Engineer: The target is a ProQ/FINO family protein from Betaproteobacteria: MKPNTETALGAALKSAVQSLSKKKQTEMIADHVYSKFDVFRQFRPLALGIHESLIAALPQFDSTLISRVVANHCRKPRYVKSLARGGKRFDLANKPVGEVSAEEKKAAEQMSAPKPAPAPADAAPAEPAGDAAE

The starting binder is a nanobody: EVQLVESGGGVVQPGGSLRLSCAASGFISRIDMMYWYRQAAGIERELIASIDVGLPAEYADSVKGRFTISRDNSENTMYLQMNSLRAEDTGLYYCVKDNFDLNRNTFDKDVWGQGTLVTVSS

Here is the predicted structure of the unmutated complex.
């Protein structure tokens, strides 16, 4: 193996980034992801395990914070609506690599809440108000 | 299946303090958001505090400055420190966690605790 000057520079960059607050690191990761990957900007359904691909592509950032950025993206209404439409899933190169399952599509349709659920409040003790589909 | 169990509720005089705990029976991902909700009689549940690994805690205006949420990931425990309690803080307090499926990039149904009762009485 060659002497790892890339590792030394990579380690220095990673160390500098990790000295920042977790809030700043998360913001940097999000900015980077949206600037580099069309699949995120287009809010297409993401390939299963996309967080692993991001971790490999962005070694300067903490893997847990990368996974949080993916979670935050997937919480956004635009992403949930893309799952509700169904269809293909896309990788980091914006290439189709799978499909949204019927179960996932149905769950996303409930979370998109294009119509209010009939009676979430009265069943609250047995059916907590935490129904995110609203 | 993760279960959430709240504790620390009780009866306290106005101006008093309580600390609520929320213990998880299993693994909680560091990327999950955790929340406190409360419900007074005849009123809908109110989100009062939230915490996640990468961001500062957020609070409802009704409790800001008086309540503090914190999380100890090593013990799978979340806390709510409640100071300067008022009669209107009386209610059932729920610990809640979202349920993100990282591999599938989807959310499952949130996990709710059973609640712990807080009564602020004169």
């Amino acid at each position: 193996m060659k002497p790892n000057t890339e590792t030394a520079l990579g380690a220095a960059l990673k160390s500098a980034v990790q000295s920042l607050s977790k809030k700043k690191q998360t913001e940097m990761i999000a900015d980077h992801v949206y600037s580099k990957f069309d699949v995120f900007r287009q809010f297409r359904p993401l390939a299963l395990g996309i967080h692993e691909s991001l971790i490999a592509a962005l070694p300067q950032f903490d893997s847990t914070l990368i996974s949080r950025v993916v979670a935050n993206h997937c919480r956004k209404p635009r992403y949930v609506k893309s799952l509700a439409r169904g269809g293909k899933r896309f990788d980091l190169a914006n290439k189709p690599v799978g499909e949204v399952s019927a179960e996932e599509k149905k769950a996303a349709e409930q979370m998109s809440a294009p119509k209010p659920a009939p009676a979430p409040a009265d069943a609250a003790p047995a059916e907590p108000a935490g129904d995110a589909a609203e | 299946e993760v279960q959430l169990v709240e504790s620390g509720g009780g009866v306290v005089q106005p101006g008093g303090s309580l600390r609520l705990s929320c213990a998880a029976s299993g693994f909680i991902s560091r990327i999950d958001m955790m929340y406190w909700y409360r419900q007074a009689a005849g009123i809908e549940r109110e989100l009062i505090a939230s915490i996640d690994v990468g961001l500062p805690a957020e609070y409802a205006d009704s409790v800001k400055g008086r309540f503090t949420i914190s999380r100890d990931n090593s013990e799978n425990t979340m806390y709510l420190q409640m100071n300067s309690l008022r009669a209107e803080d009386t209610g059932l307090y729920y610990c809640v966690k979202d349920n993100f499926d990282l591999n599938r990039n989807t959310f499952d149904k949130d996990v709710w605790g059973q609640g712990t009762l807080v009564t602020v009485s004169s």

Where do they meet?

Analyst: All structures and binding outcomes here are computational estimates, not measurements. Numbering is sequential along each chain, with no antibody scheme. CDR1 and CDR2 meet target helices at Lys23, Ser67 and Arg68. CDR3 covers the target's Leu46 to Gly49 loop and its helical surface around Cys74 and Arg75.

Engineer: Binder Arg104, in CDR3, rests on target Leu48, hydrogen-bonds through its backbone to target Arg89 and salt-bridges target Glu104. Does R104T gain or lose affinity against the start, our first baseline?

Analyst: It loses much of its predicted affinity. No reliable pose emerges, perhaps because threonine is short and uncharged.

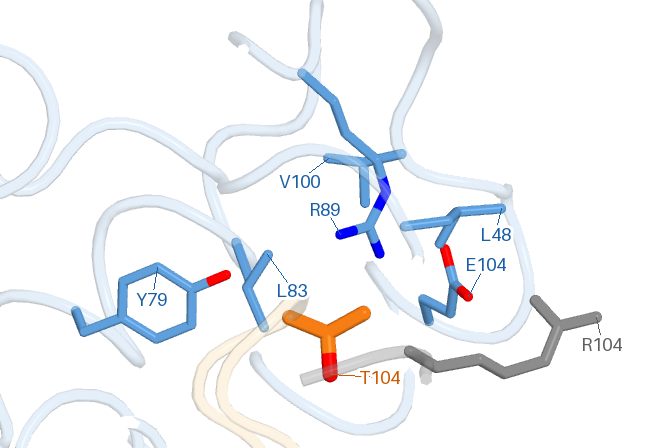
R104T laid onto the baseline pose, with the old side chain gray, the new orange, and target residues including Leu48 and Glu104 blue. These views use one predicted model apiece and draw its polar contacts as dashes; the text follows the consensus of the predictions, so the two can differ.

Engineer: Binder Asp110, in CDR3, has no steady contact. Does D110F compromise recognition?

Analyst: No, predicted recognition is about the same. Phenylalanine grazes target Ala117, and the shifted pose trades contacts elsewhere. The baseline stays.

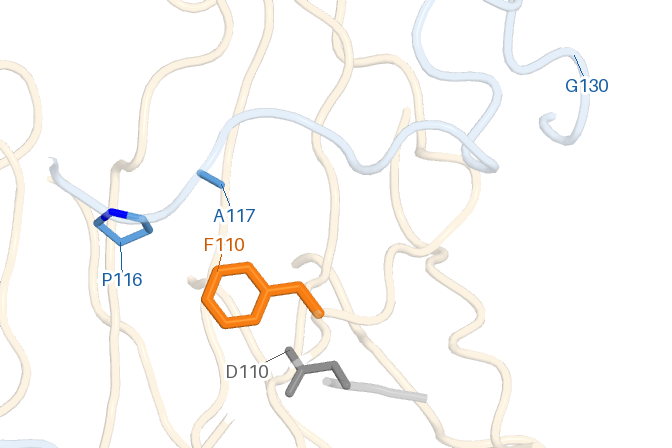
D110F with target Pro116, Ala117 and Gly130.

Engineer: True or false: R104Q, replacing the binder's partner for target Glu104, weakens predicted binding.

Analyst: True, it is modelled as weaker, with no dependable pose. Glutamine can hydrogen-bond, but probably cannot replace a salt bridge.

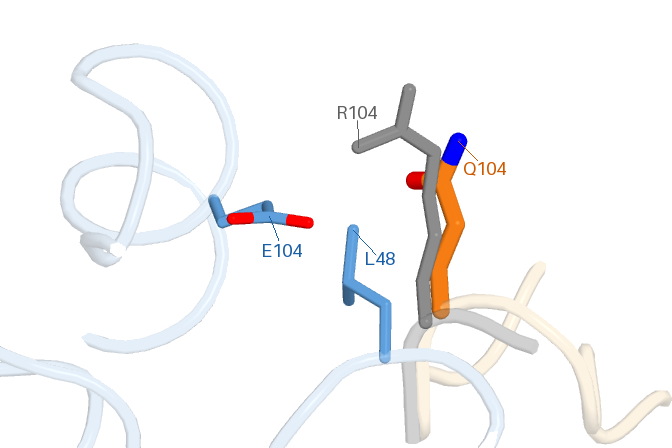
R104Q with target Leu48 and Glu104.

Engineer: Binder Asp108, in CDR3, makes no lasting contact. Does D108G gain or lose affinity?

Analyst: It gains predicted affinity and becomes the baseline. Glycine makes no steady contact either, but binder Thr106 now meets target Glu104. Binder Arg104 nears the like-charged target Arg89, and binder Asn105 loses its hydrogen bond to target Leu46. Glycine's flexibility may let the loop settle better.

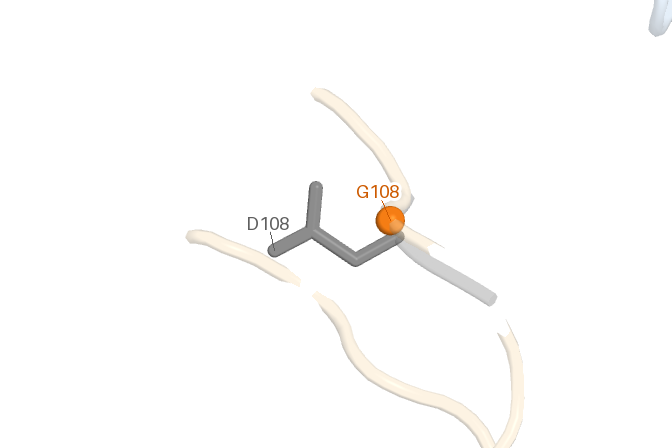
D108G, with no target residue close enough to draw.

Engineer: Binder Phe107, in CDR3, lies against target Cys74, Arg75 and Met111. Does F107V compromise recognition?

Analyst: No, modelled recognition holds, and the baseline stays. The pose shifts, valine keeps target Arg75 and Met111, and binder Leu55 reaches target Arg68. A smaller hydrophobic group seems sufficient.

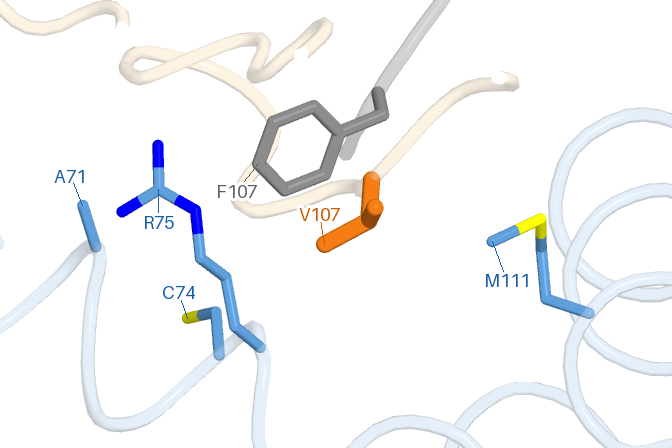
F107V with target Cys74, Arg75 and Met111.

Engineer: Binder Leu102, in CDR3, touches target His51 and Ser67. True or false: L102R weakens predicted binding.

Analyst: False; predicted binding barely shifts, so leucine stays. Arginine lies against target His51 and hydrogen-bonds to it, perhaps offsetting the lost Ser67 contact.

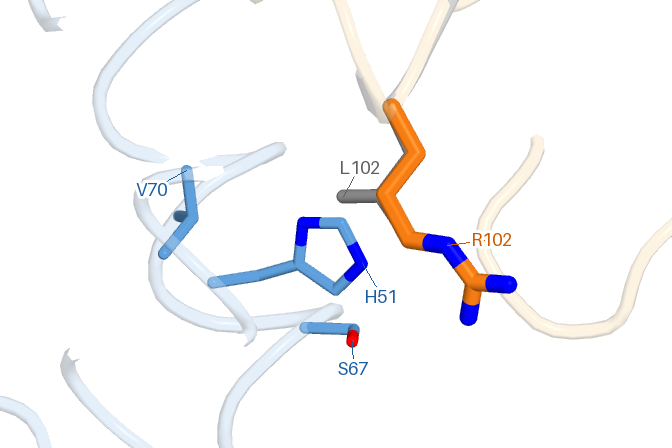
L102R with target His51, Ser67 and Val70.

Engineer: Does R104K gain or lose affinity, given arginine's contacts with target Leu48, Arg89 and Glu104?

Analyst: It loses predicted affinity. The pose shifts, and lysine keeps only target Leu48. Charge alone seems insufficient without arginine's longer reach and broad hydrogen-bonding tip.

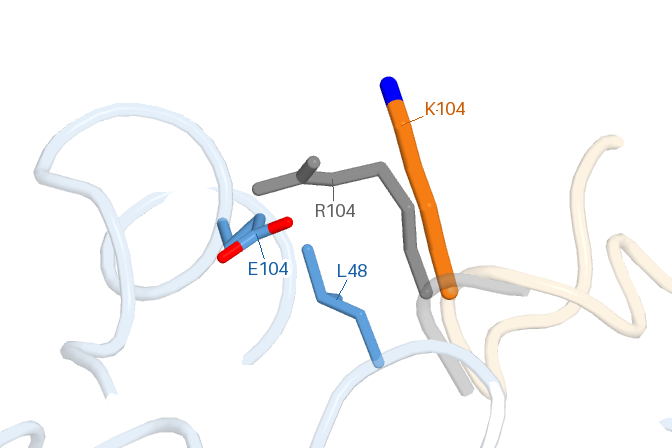
R104K with target Leu48 and Glu104.

Engineer: Binder Asn103, in CDR3, hydrogen-bonds backbone to backbone with target Gly49. Does N103Y compromise recognition?

Analyst: No, computed recognition is essentially unaffected, and the baseline stands. Tyrosine adds packing against target Leu48 and Gly49 and keeps the backbone bond, which probably matters more than the side chain.

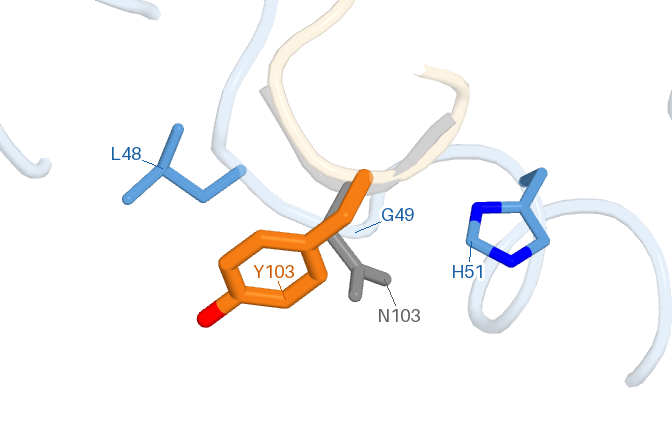
N103Y with target Leu48, Gly49 and His51.

Engineer: Binder Phe100, in CDR3, sits against target Ala71 and Cys74. True or false: F100V weakens predicted binding.

Analyst: True, the candidate is predicted to be far weaker and cannot be placed reliably. Valine is probably too short to cover these small helix residues as the ring does.

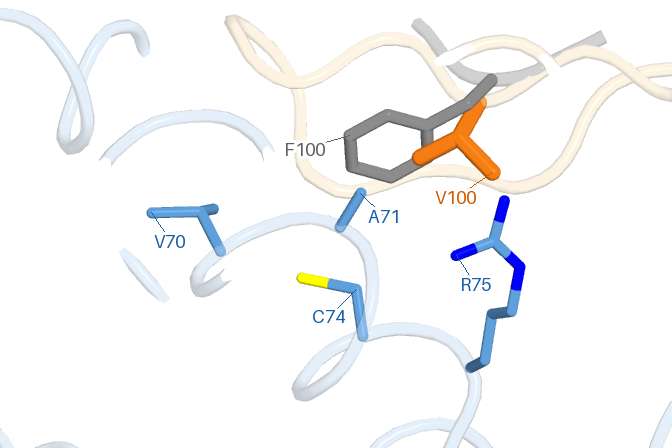
F100V laid onto the baseline pose, with target Val70, Ala71 and Cys74.

Engineer: Binder Asp98, in CDR3, salt-bridges target Arg75. Does D98E gain or lose affinity?

Analyst: It gains predicted affinity and joins D108G in the baseline. Glutamate bridges both target Arg68 and Arg75, plausibly thanks to its extra carbon. Binder Ile31 and Met33 gain packing against target Thr64 and Arg68 respectively, and binder Gly54 gains a backbone bond with target Lys23.

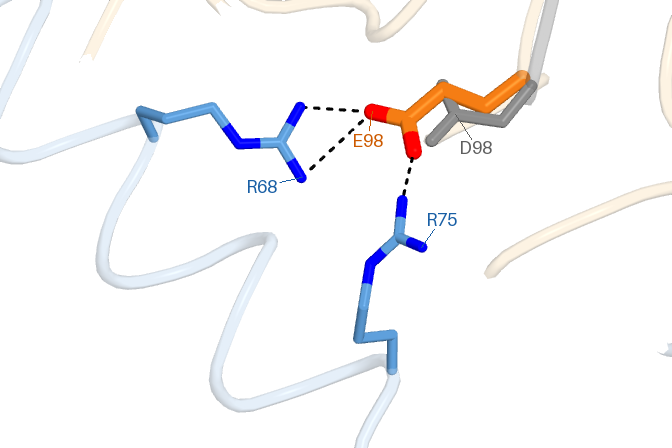
D98E with target Arg68 and Arg75, the old binder laid onto the new pose.

Engineer: Binder Arg104 still contacts target Leu48, Arg89 and Glu104. Does R104Y compromise recognition?

Analyst: Yes, predicted recognition is severely compromised. Tyrosine keeps only target Leu48, and the shifted binder loses hydrogen bonds to target Lys23 and Gly49. Packing apparently cannot replace arginine's polar contacts.

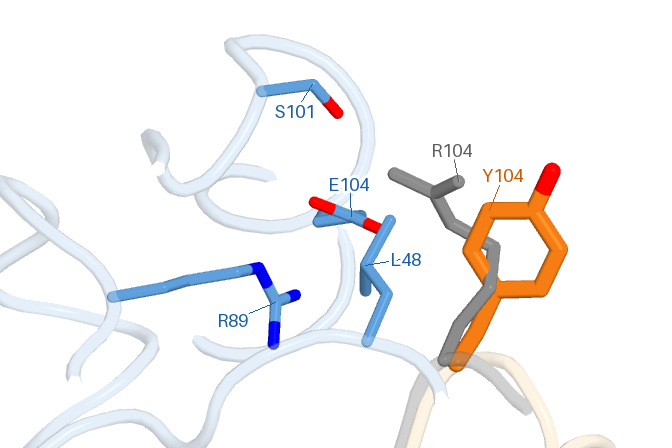
R104Y with target Leu48, Arg89 and Glu104.

Engineer: True or false: R104W, replacing the same arginine and its three contacts, weakens predicted binding.

Analyst: True, it is computed to be weaker. In a shifted pose, tryptophan touches target Leu48 and Glu104 but cannot form the salt bridge, which likely explains the loss.

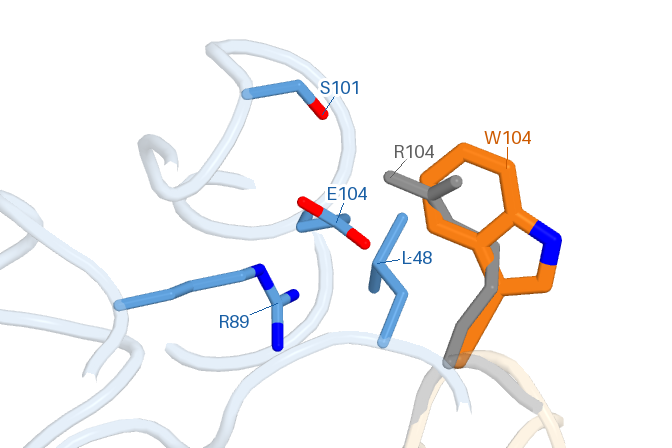
R104W with target Leu48, Arg89 and Glu104.

Engineer: Binder Asp110 now brushes target Glu134. Does D110K gain or lose affinity?

Analyst: Predicted affinity falls sharply, leaving no trustworthy pose. The contacts don't explain this, since lysine should suit a nearby glutamate.

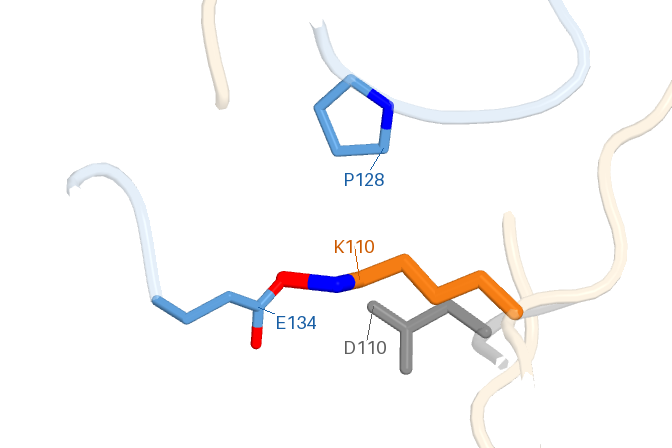
D110K with target Pro128 and Glu134.

Engineer: Binder Asn103 now bonds to target Gly49 through both backbone and side chain. Does N103H compromise recognition?

Analyst: No, predicted recognition hardly changes, and asparagine stays. Although the pose shifts, histidine touches target Leu48 and keeps the backbone bond, again suggesting a tolerant position.

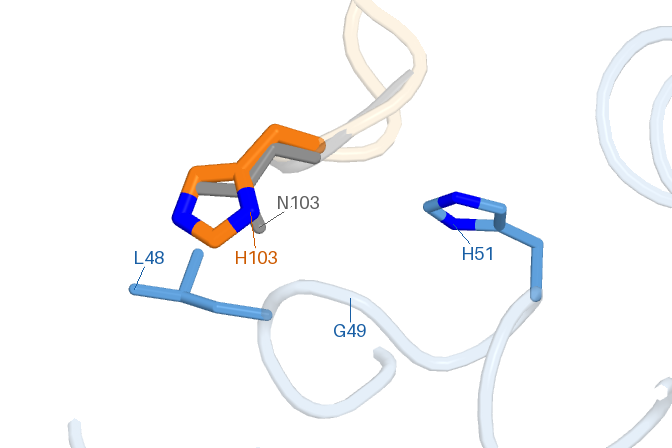
N103H with target Leu48, Gly49 and His51.

Engineer: Binder Asn105, in CDR3, hydrogen-bonds to the backbone of target Ala47 and touches target Cys74. True or false: N105I weakens predicted binding.

Analyst: True, it is modelled as much weaker. Isoleucine contacts target Leu46, Leu48 and Ile50, but the pose shifts and backbone bonds to target Gly49 and Lys23 disappear. Asparagine's hydrogen bond may keep the loops aligned.

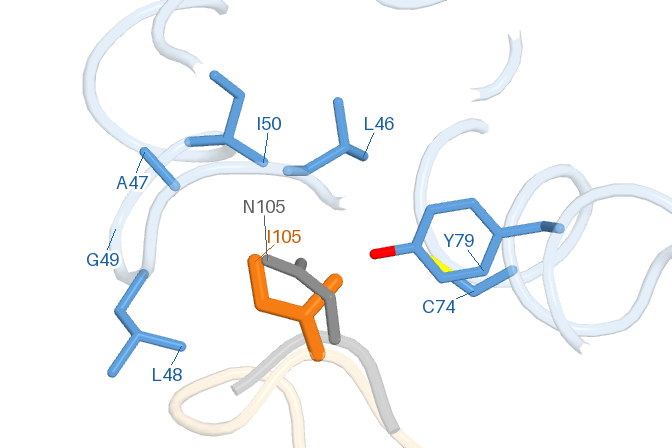
N105I with target Leu46, Ala47, Leu48 and Ile50.

Engineer: Binder Met33, in CDR1, leans on target Arg68. Does M33K gain or lose affinity?

Analyst: It gains predicted affinity, and the swap enters the baseline. Lysine only skims target Arg68, while binder Arg30 no longer sits near the like-charged target Lys22. That relief may help, but lysine's own contact doesn't explain the gain.

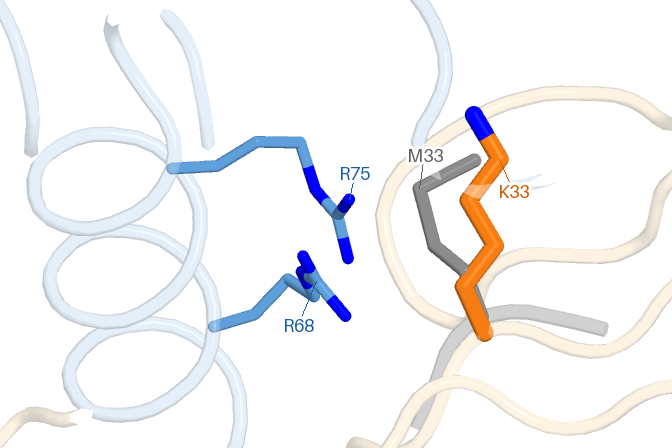
M33K with target Arg68 and Arg75.

Engineer: Binder Arg104 retains target Leu48, Arg89 and Glu104 as partners. Does R104P compromise recognition?

Analyst: Yes, predicted recognition suffers greatly, and the pose is uncertain. Proline removes the charge and restricts the backbone, probably distorting the loop.

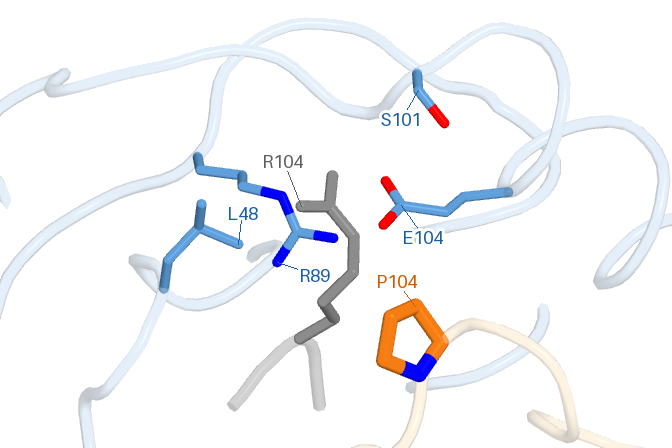
R104P laid onto the baseline pose, with target Leu48, Arg89 and Glu104.

Engineer: Which candidate ranks highest overall?

Analyst: The one carrying M33K, D98E and D108G: EVQLVESGGGVVQPGGSLRLSCAASGFISRIDKMYWYRQAAGIERELIASIDVGLPAEYADSVKGRFTISRDNSENTMYLQMNSLRAEDTGLYYCVKENFDLNRNTFGKDVWGQGTLVTVSS

It is predicted to bind far better than the start, with a confidently modelled interface.

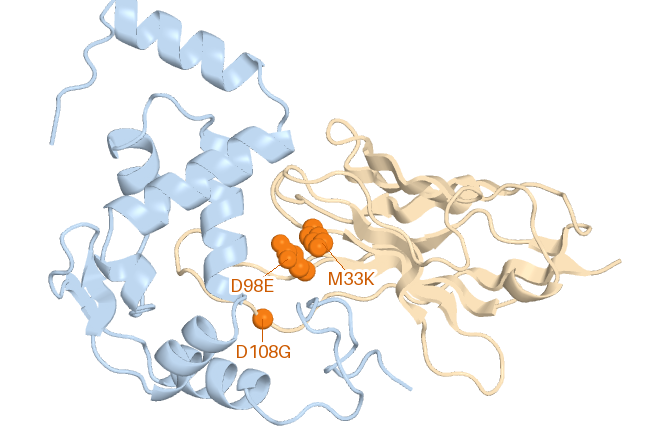
The final complex, with the target pale blue, the binder pale orange and the changed side chains as orange spheres.

Engineer: What does this target want from a binder?

Analyst: The predictions favor a CDR3 with Glu98 reaching target Arg68 and Arg75, a large ring at Phe100 covering target Ala71 and Cys74, Arg104 pairing with target Glu104, and Asn105 hydrogen-bonding to the backbone of target Ala47. They also favor binder Gly108 and Lys33, possibly for indirect reasons. Binder positions 102, 103 and 107 tolerate the swaps tried, with 103 keeping its backbone bond to target Gly49.

They argue against replacing binder Arg104, even with lysine, shrinking Phe100 to valine, trading Asn105's hydrogen bond for hydrophobic packing, or putting lysine at 110.